The target was a bacterial putative pre-16S rRNA nuclease.

Target sequence: MKRILGIDWGEKKMGVSVSDLLHITASGVGVFYGDKEEKMKKIGELIKKYDVEKIVLGLPISLSGKIENQGKMTLEIKDEIEERFKIKIELIDERFTSKISKDKFSYEKKKGLKIKQKKIEDDVSSAIIILNSYLSRLR

Starting nanobody, numbered sequentially: DVQLVESGGGVVQPGGSLRLSCVASGYISSDGSMGWYRQAPGKEREKVAHILAYGYTIYADSAKGRFTISRDESKNTVYLQMNSLRPEDTAAYYCRAWVTDVAEEYWGQGTLVTVSS

This is the structural model for those sequences.
């Protein structure tokens, strides 16, 4: 199978993650800074580098289900990526990814487990959480 | 397969209005993306107005305030209401759909809009 790319798009930066070939785990790729065109060019490079078949893109939605300015930007970026690269994009509703991440970290803190997830939580963790949310739906 | 058929083009005076229709045949999911492009003679094709996932609409700067895109899901149809038309709006107008499930784009054959006095 080909890999899946996870993206957390922001105005100033984007976080990126990539799946394994079995679509089971997500790993951080990096955080990339720049304007829209620079970030689009990087996406094209990563599609080629990882032989990507699909992109998963986080969609900020308010708890009321309303799509606000950041969500509108994300929908516009989805449209532009699809037009430029002709690649399938799945949107992940971020209302539930934040809850899942929060519950996971709370559970691990309560158990006193020594897990490296705090180090991943940094600049790329949102992209990993987004991609993992998608991958978990496949199972 | 999806087929797109545009209609509603014609000749109109400056300041006039036209309503374009794009009827889709075949399956388009409720989260499908549909919109309008145009191409004037000697120019590149450009975006005009689109309905994206969740019903969010976007407009090119040249269309804002004058054009309105809408969708009637019961008729599987997308409309472009064009008001306050100007000679620079003269172009062939094309309907486009992106179908997420198959990662494919579909185009109509186009409808001509001519704005002249």

All structures and binding effects were computed, and none was tested experimentally.

## Round 1

We begin with p.Tyr56Phe and p.Thr100Arg. In the binder's CDR2, Tyr56 lay against target Lys72, Leu75 and Glu76, hydrogen-bonding to the last, while Thr100 in CDR3 touched target Lys88. Predicted binding deteriorated sharply versus the reference, our best design so far, and no reliable pose emerged. Phenylalanine gave up a hydroxyl and arginine brought positive charge toward a lysine; either might have mattered.

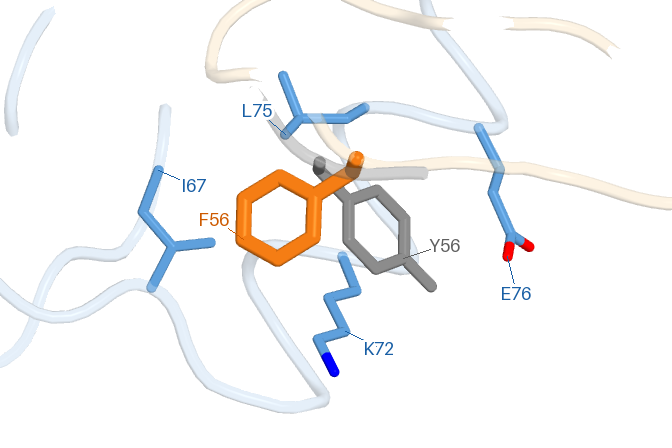
Binder p.Tyr56Phe beside target Ile67, Lys72, Leu75 and Glu76, with the old side chain gray, the new orange and target residues blue. Only one of the repeated predictions is pictured each time, with dashes for its possible hydrogen bonds; the discussion ignores those that don't recur across predictions.

## Round 2

Next came p.Asp31Asn, p.Tyr54Arg and p.Asp101Ser. The binder's Asp31, in CDR1, had no steady partner; Tyr54, in CDR2, rested on target Leu59, Ile67 and Leu75; and Asp101, in CDR3, grazed target Lys88. Given these substitutions, the variant was expected to fall far short of the reference. Its placement was uncertain, so no contacts could explain why.

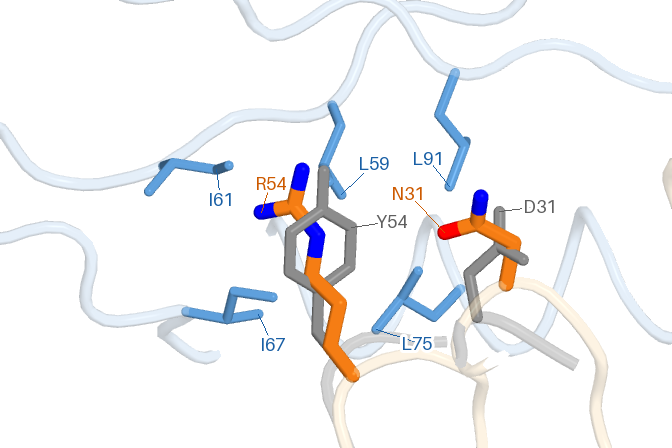
Substitutions p.Tyr54Arg and p.Asp31Asn, overlaid on the earlier pose, with target Leu59, Ile67 and Leu75.

## Round 3

Here p.Tyr54Gly and p.Tyr56Trp replaced both CDR2 tyrosines, which together covered target Leu59, Ile67, Lys72, Leu75 and Glu76. The variant was predicted to bind much less tightly than the reference and found no convincing position. Glycine may have uncovered the hydrophobic patch, or tryptophan crowded the helix.

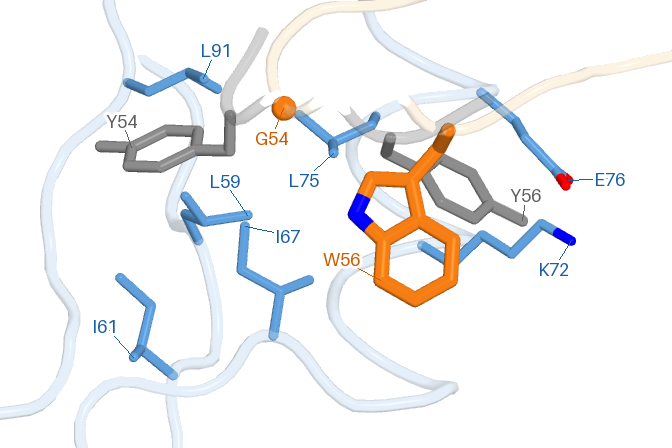
Substitutions p.Tyr56Trp and p.Tyr54Gly near target Leu59, Ile67, Leu75 and Glu76.

## Round 4

Then we had p.Leu52Ile and p.Trp98Val. Leu52, in CDR2, leaned on target Glu76 and Asp79; Trp98, in CDR3, contacted target Glu82 and Lys86 and hydrogen-bonded to the glutamate. Relative to the reference, the pair seemed to strongly disfavor complex formation, leaving the modeled pose unresolved. Valine lacked the indole's surface and hydrogen-bond donor, a plausible cost, though isoleucine's branching might also have fitted poorly.

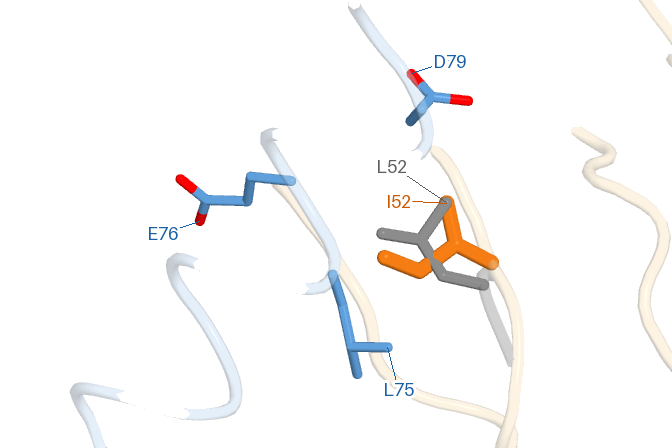
Substitution p.Leu52Ile beside target Leu75, Glu76 and Asp79.

## Round 5

This round paired p.Ile58Leu with p.Glu105Lys. Ile58, in CDR2, touched target Glu76, and Glu105, in CDR3, formed a salt bridge with target Lys86. Judged against the reference, they conferred greatly diminished predicted binding, with no dependable pose. The charge reversal could have turned attraction into repulsion, but it was not tested alone.

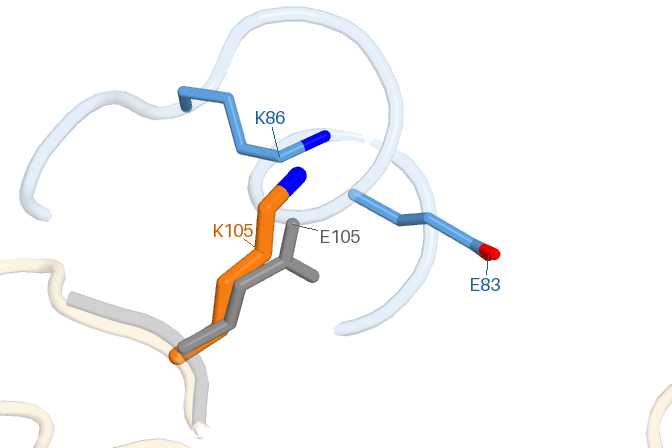
Substitution p.Glu105Lys, overlaid on the earlier pose, near target Glu83 and Lys86.

## Round 6

Now consider p.Asp31Asn, p.Tyr56Leu and p.Thr100Ser. Binder Asp31 still lacked a partner, Tyr56 lay along target Lys72, Leu75 and Glu76, and Thr100 met target Lys88. From what the model said, the trio likely enhanced binding, and it became the reference.

Asn31 made backbone-mediated hydrogen bonds with target Lys78 and Ile89. Leu56 kept contact with target Lys72 and Leu75 without the hydrogen bond to Glu76, which was apparently dispensable. Ser100 hydrogen-bonded to target Lys78 and Glu82. The new polar contacts may have anchored the loops, though no single substitution could take the credit.

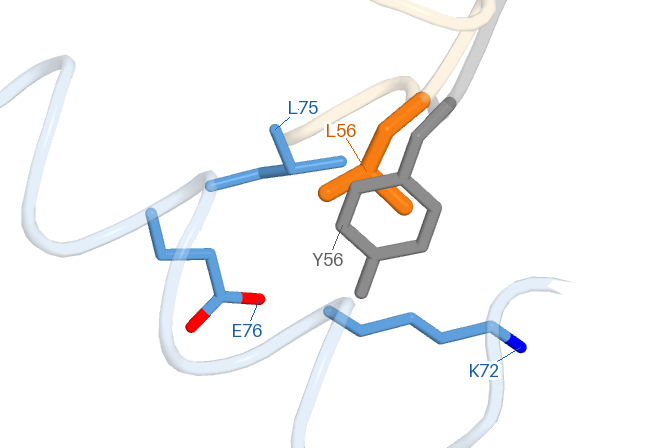
Substitution p.Tyr56Leu beside target Lys72, Leu75 and Glu76.

## Round 7

In CDR3, p.Arg96Leu removed a positive charge near target Lys86, and p.Ser100Asn replaced the hydroxyl bonded to target Lys78 and Glu82. Predicted binding deteriorated steeply versus the reference, and the binder's position became unclear. Any relief of repulsion was perhaps outweighed by a poorly fitting amide or by losing the arginine's support for the loop.

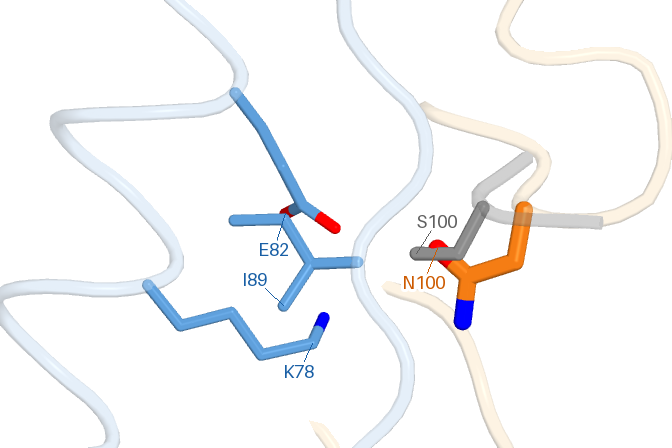
Substitution p.Ser100Asn, overlaid on the earlier pose, near target Lys78, Glu82 and Ile89.

## Round 8

Next were p.Gly32Asp, at a CDR1 position without steady contact, and p.Tyr54Arg, on the patch of target Leu59, Ile67 and Leu75. Given this pair, the variant was expected to surpass the reference, and both were carried forward.

Asp32 found no lasting partner, while Arg54 lay against target Ile67 and Leu75, presumably through its aliphatic stem. Binder Ala53 gained contact with target Lys78 and Glu105 regained its salt bridge to target Lys86, although framework Tyr37 lost a hydrogen bond to target Glu83. Arg54 had also appeared in round 2, so its effect probably depended on its companions.

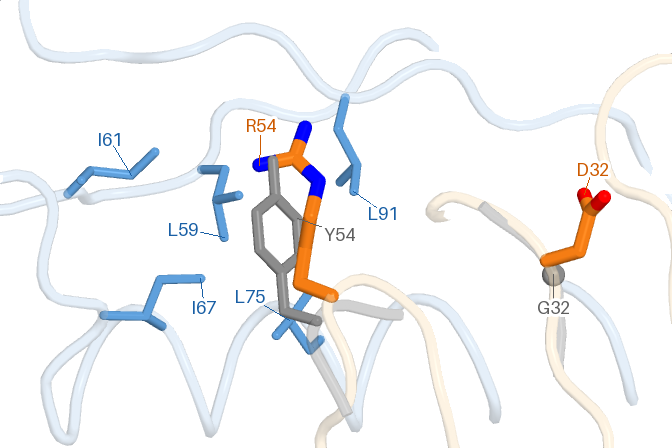
Substitutions p.Tyr54Arg and p.Gly32Asp with target Leu59, Ile67 and Leu75.

## Round 9

On its own, p.Ser100Gly removed the binder side chain that hydrogen-bonded to target Lys78 and Glu82. The variant was predicted to bind far less tightly than the reference, and could not be placed reliably. This suggested that the hydroxyl was an anchor, though glycine may also have loosened the loop.

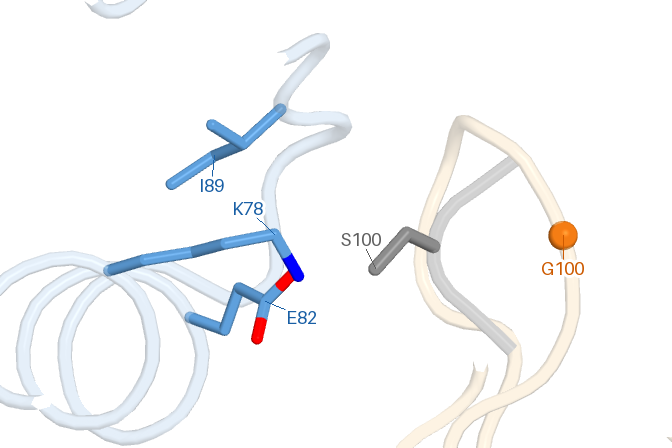
Substitution p.Ser100Gly, overlaid on the earlier pose, near target Lys78, Glu82 and Ile89.

## Round 10

Back in CDR2, p.Leu52Arg altered the contact with target Glu76 and Asp79, and p.Arg54Leu the contact with target Ile67 and Leu75. Relative to the reference, they seemed to heavily disfavor complex formation, with no trustworthy pose predicted. Both looked chemically well matched, so shape may have mattered more than charge or hydrophobicity.

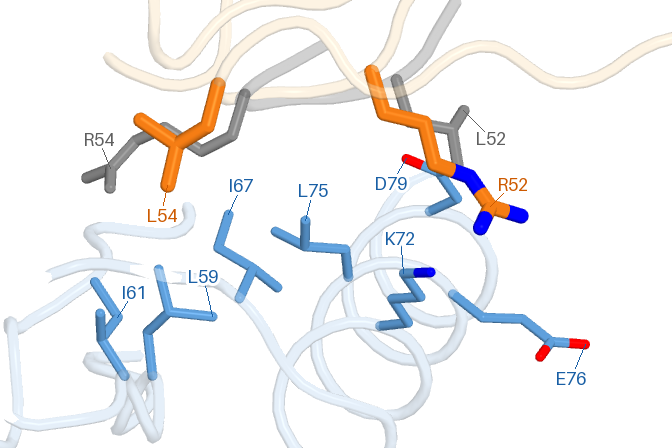
Substitutions p.Leu52Arg and p.Arg54Leu near target Ile67, Leu75, Glu76 and Asp79.

## Round 11

We turn to p.Ile58Thr and p.Asp101Ser. Binder Ile58 now only skimmed target Glu76 and Asp79, while Asp101 sat near the like charge of target Glu90. Judged against the reference, the pair conferred improved predicted binding and was kept.

Thr58 brushed target Glu76, Ser101 brushed target Lys88, and binder Leu56 gained contact with Glu76. Relieving acid-acid repulsion plausibly helped, as might a more polar residue beside the acidic helix. Ser101 had not sufficed in round 2, however.

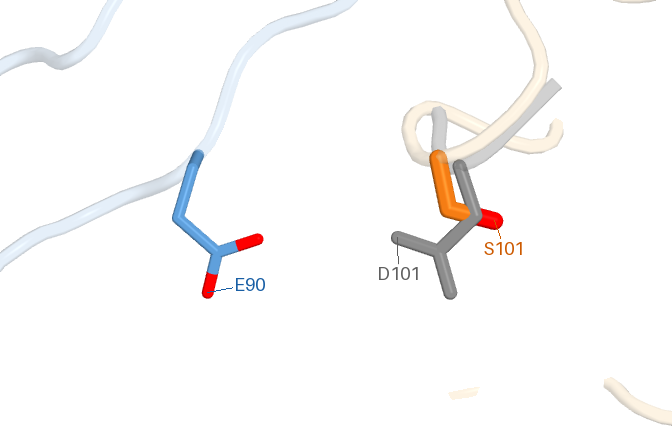
Substitution p.Asp101Ser near target Glu90.

## Round 12

Here p.Leu56Trp, p.Thr58Arg and p.Ser100Tyr came together. Binder Leu56 rested on target Lys72, Leu75 and Glu76, Thr58 grazed Glu76, and Ser100 bonded to target Lys78 and Glu82. From what the model said, they likely diminished binding severely, and no clear pose remained. Every replacement was larger, so crowding was a reasonable guess.

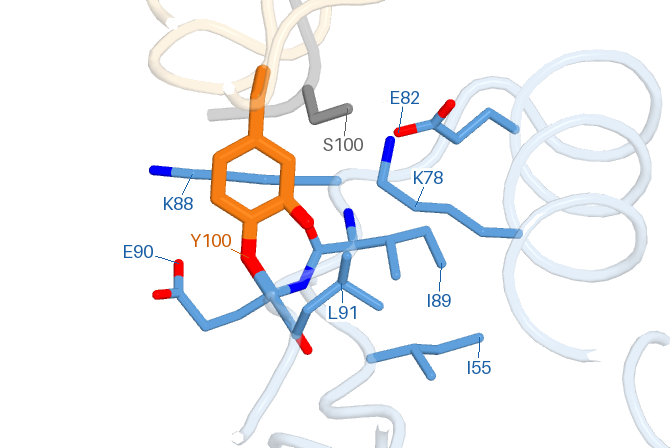
Substitution p.Ser100Tyr among target Lys78, Glu82, Lys88 and Ile89.

## Round 13

This time p.Leu56His accompanied p.Ser100Tyr, again changing the binder's contacts with target Lys72, Leu75 and Glu76 and with Lys78 and Glu82. Predicted binding deteriorated drastically versus the reference, without a settled arrangement. Tyrosine's hydroxyl probably reached too far to substitute for serine's, and histidine may have suited target Leu75 poorly.

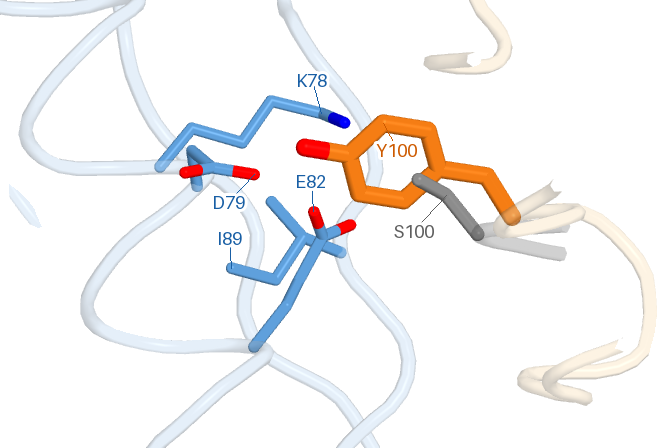
Substitution p.Ser100Tyr, overlaid on the earlier pose, near target Lys78, Asp79 and Glu82.

## Round 14

In CDR1, p.Ser33Lys replaced a residue that only lightly touched target Asp79. Given this substitution, the variant was expected to fall well short of the reference. Its pose was indeterminate. A salt bridge was conceivable, but perhaps there was no room for lysine.

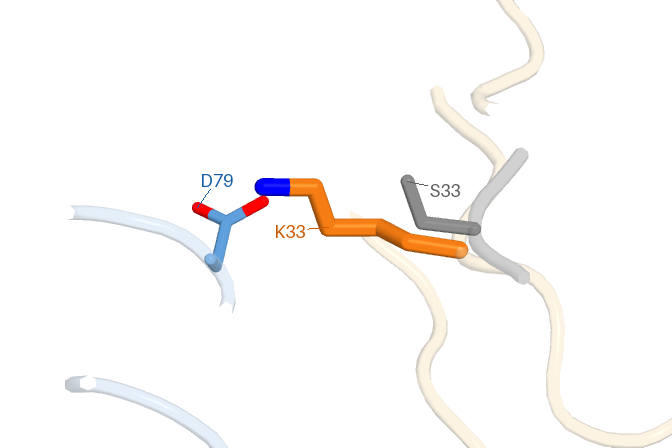
Substitution p.Ser33Lys, overlaid on the earlier pose, near target Asp79.

## Round 15

Then came p.Leu52Val, p.Ala53Gly and p.Ser100Asp. Binder Leu52 contacted target Glu76 and Asp79, Ala53 met target Lys78, and Ser100 bridged Lys78 and Glu82. The variant was predicted to bind much more weakly than the reference, with no credible pose. Shorter CDR2 side chains may have left gaps, and aspartate could have repelled target Glu82.

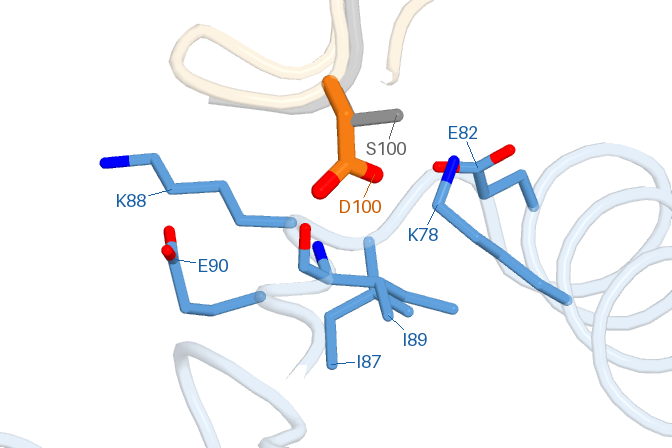
Substitution p.Ser100Asp, overlaid on the earlier pose, near target Lys78, Glu82 and Ile89.

## Round 16

This round combined p.Leu56Ile, against target Lys72, Leu75 and Glu76, with p.Glu105Met, where the binder's glutamate then only grazed target Lys86. Relative to the reference, they seemed to strongly disfavor complex formation, and the modeled placement was doubtful. Isoleucine branched closer to the backbone and methionine lacked a charge to attract the lysine; either could have hurt.

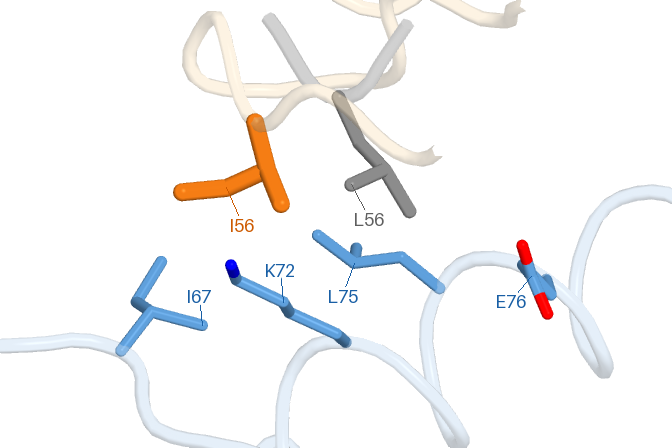
Substitution p.Leu56Ile beside target Lys72, Leu75 and Glu76.

## Round 17

Alone, p.Leu56Arg changed the binder residue lying on target Lys72, Leu75 and Glu76. Judged against the reference, it conferred sharply diminished predicted binding and no well-defined complex. Although target Glu76 offered an opposite charge, arginine may have been repelled by Lys72 or covered Leu75 poorly.

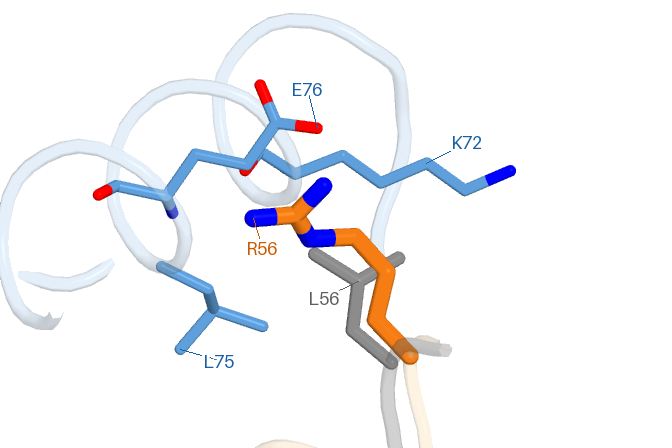
Substitution p.Leu56Arg, overlaid on the earlier pose, beside target Lys72, Leu75 and Glu76.

## Round 18

In CDR3, p.Val102Arg replaced a residue in glancing contact with target Lys88. From what the model said, it likely enhanced binding over the reference, and it was retained. Arg102 still only brushed Lys88, but binder Ser100 gained a backbone-to-backbone hydrogen bond with target Ile89. The arginine's own contacts did not explain the gain; it may have shifted the loop.

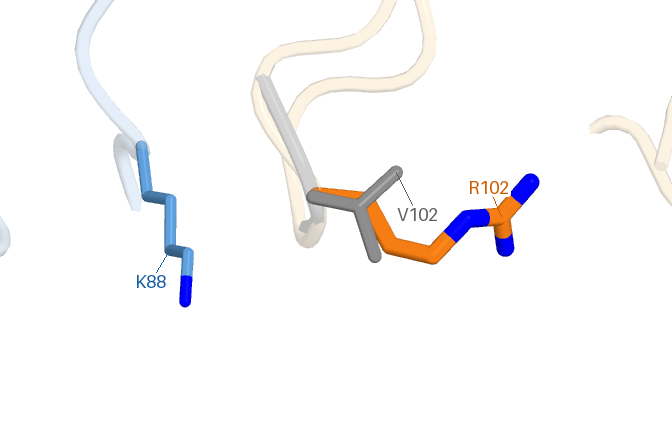
Substitution p.Val102Arg near target Lys88.

## What the predictions favored

The best design carried p.Asp31Asn, p.Gly32Asp, p.Tyr54Arg, p.Tyr56Leu, p.Ile58Thr, p.Thr100Ser, p.Asp101Ser and p.Val102Arg. Its predicted binding was far better than the start's, with a confidently modeled interface.

Final sequence: DVQLVESGGGVVQPGGSLRLSCVASGYISSNDSMGWYRQAPGKEREKVAHILARGLTTYADSAKGRFTISRDESKNTVYLQMNSLRPEDTAAYYCRAWVSSRAEEYWGQGTLVTVSS

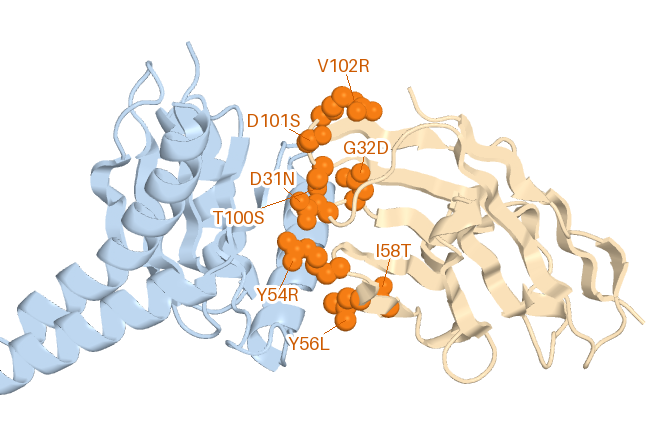
The whole final complex, with the target pale blue, the binder pale orange and changed side chains as orange spheres.

So what did this target want? The predictions favored close-fitting carbon surfaces in CDR2: Leu52, Ala53 and Leu56 along the target helix, and a long side chain, Arg54, over target Leu59, Ile67 and Leu75. They favored a small hydroxyl at binder position 100, bridging target Lys78 and Glu82, with Asn31 also bonding to Lys78. Binder Trp98 supplied a ring and a hydrogen bond at target Glu82, and Ala103 rested on target Ile87 and Lys88. Complementary charges completed the interface: framework Lys47 with target Asp79 and Glu83, and binder Glu105 with target Lys86.

The clearest things to avoid, each tested alone, were glycine at binder position 100, lysine at 33 and arginine at 56. Combined substitutions also cautioned, less firmly, against bulk at 100, an acid at 101, and replacing Leu52, Trp98 or Glu105. Above all, a nearby opposite charge was not enough; the predictions appeared to favor side chains that also fitted the space.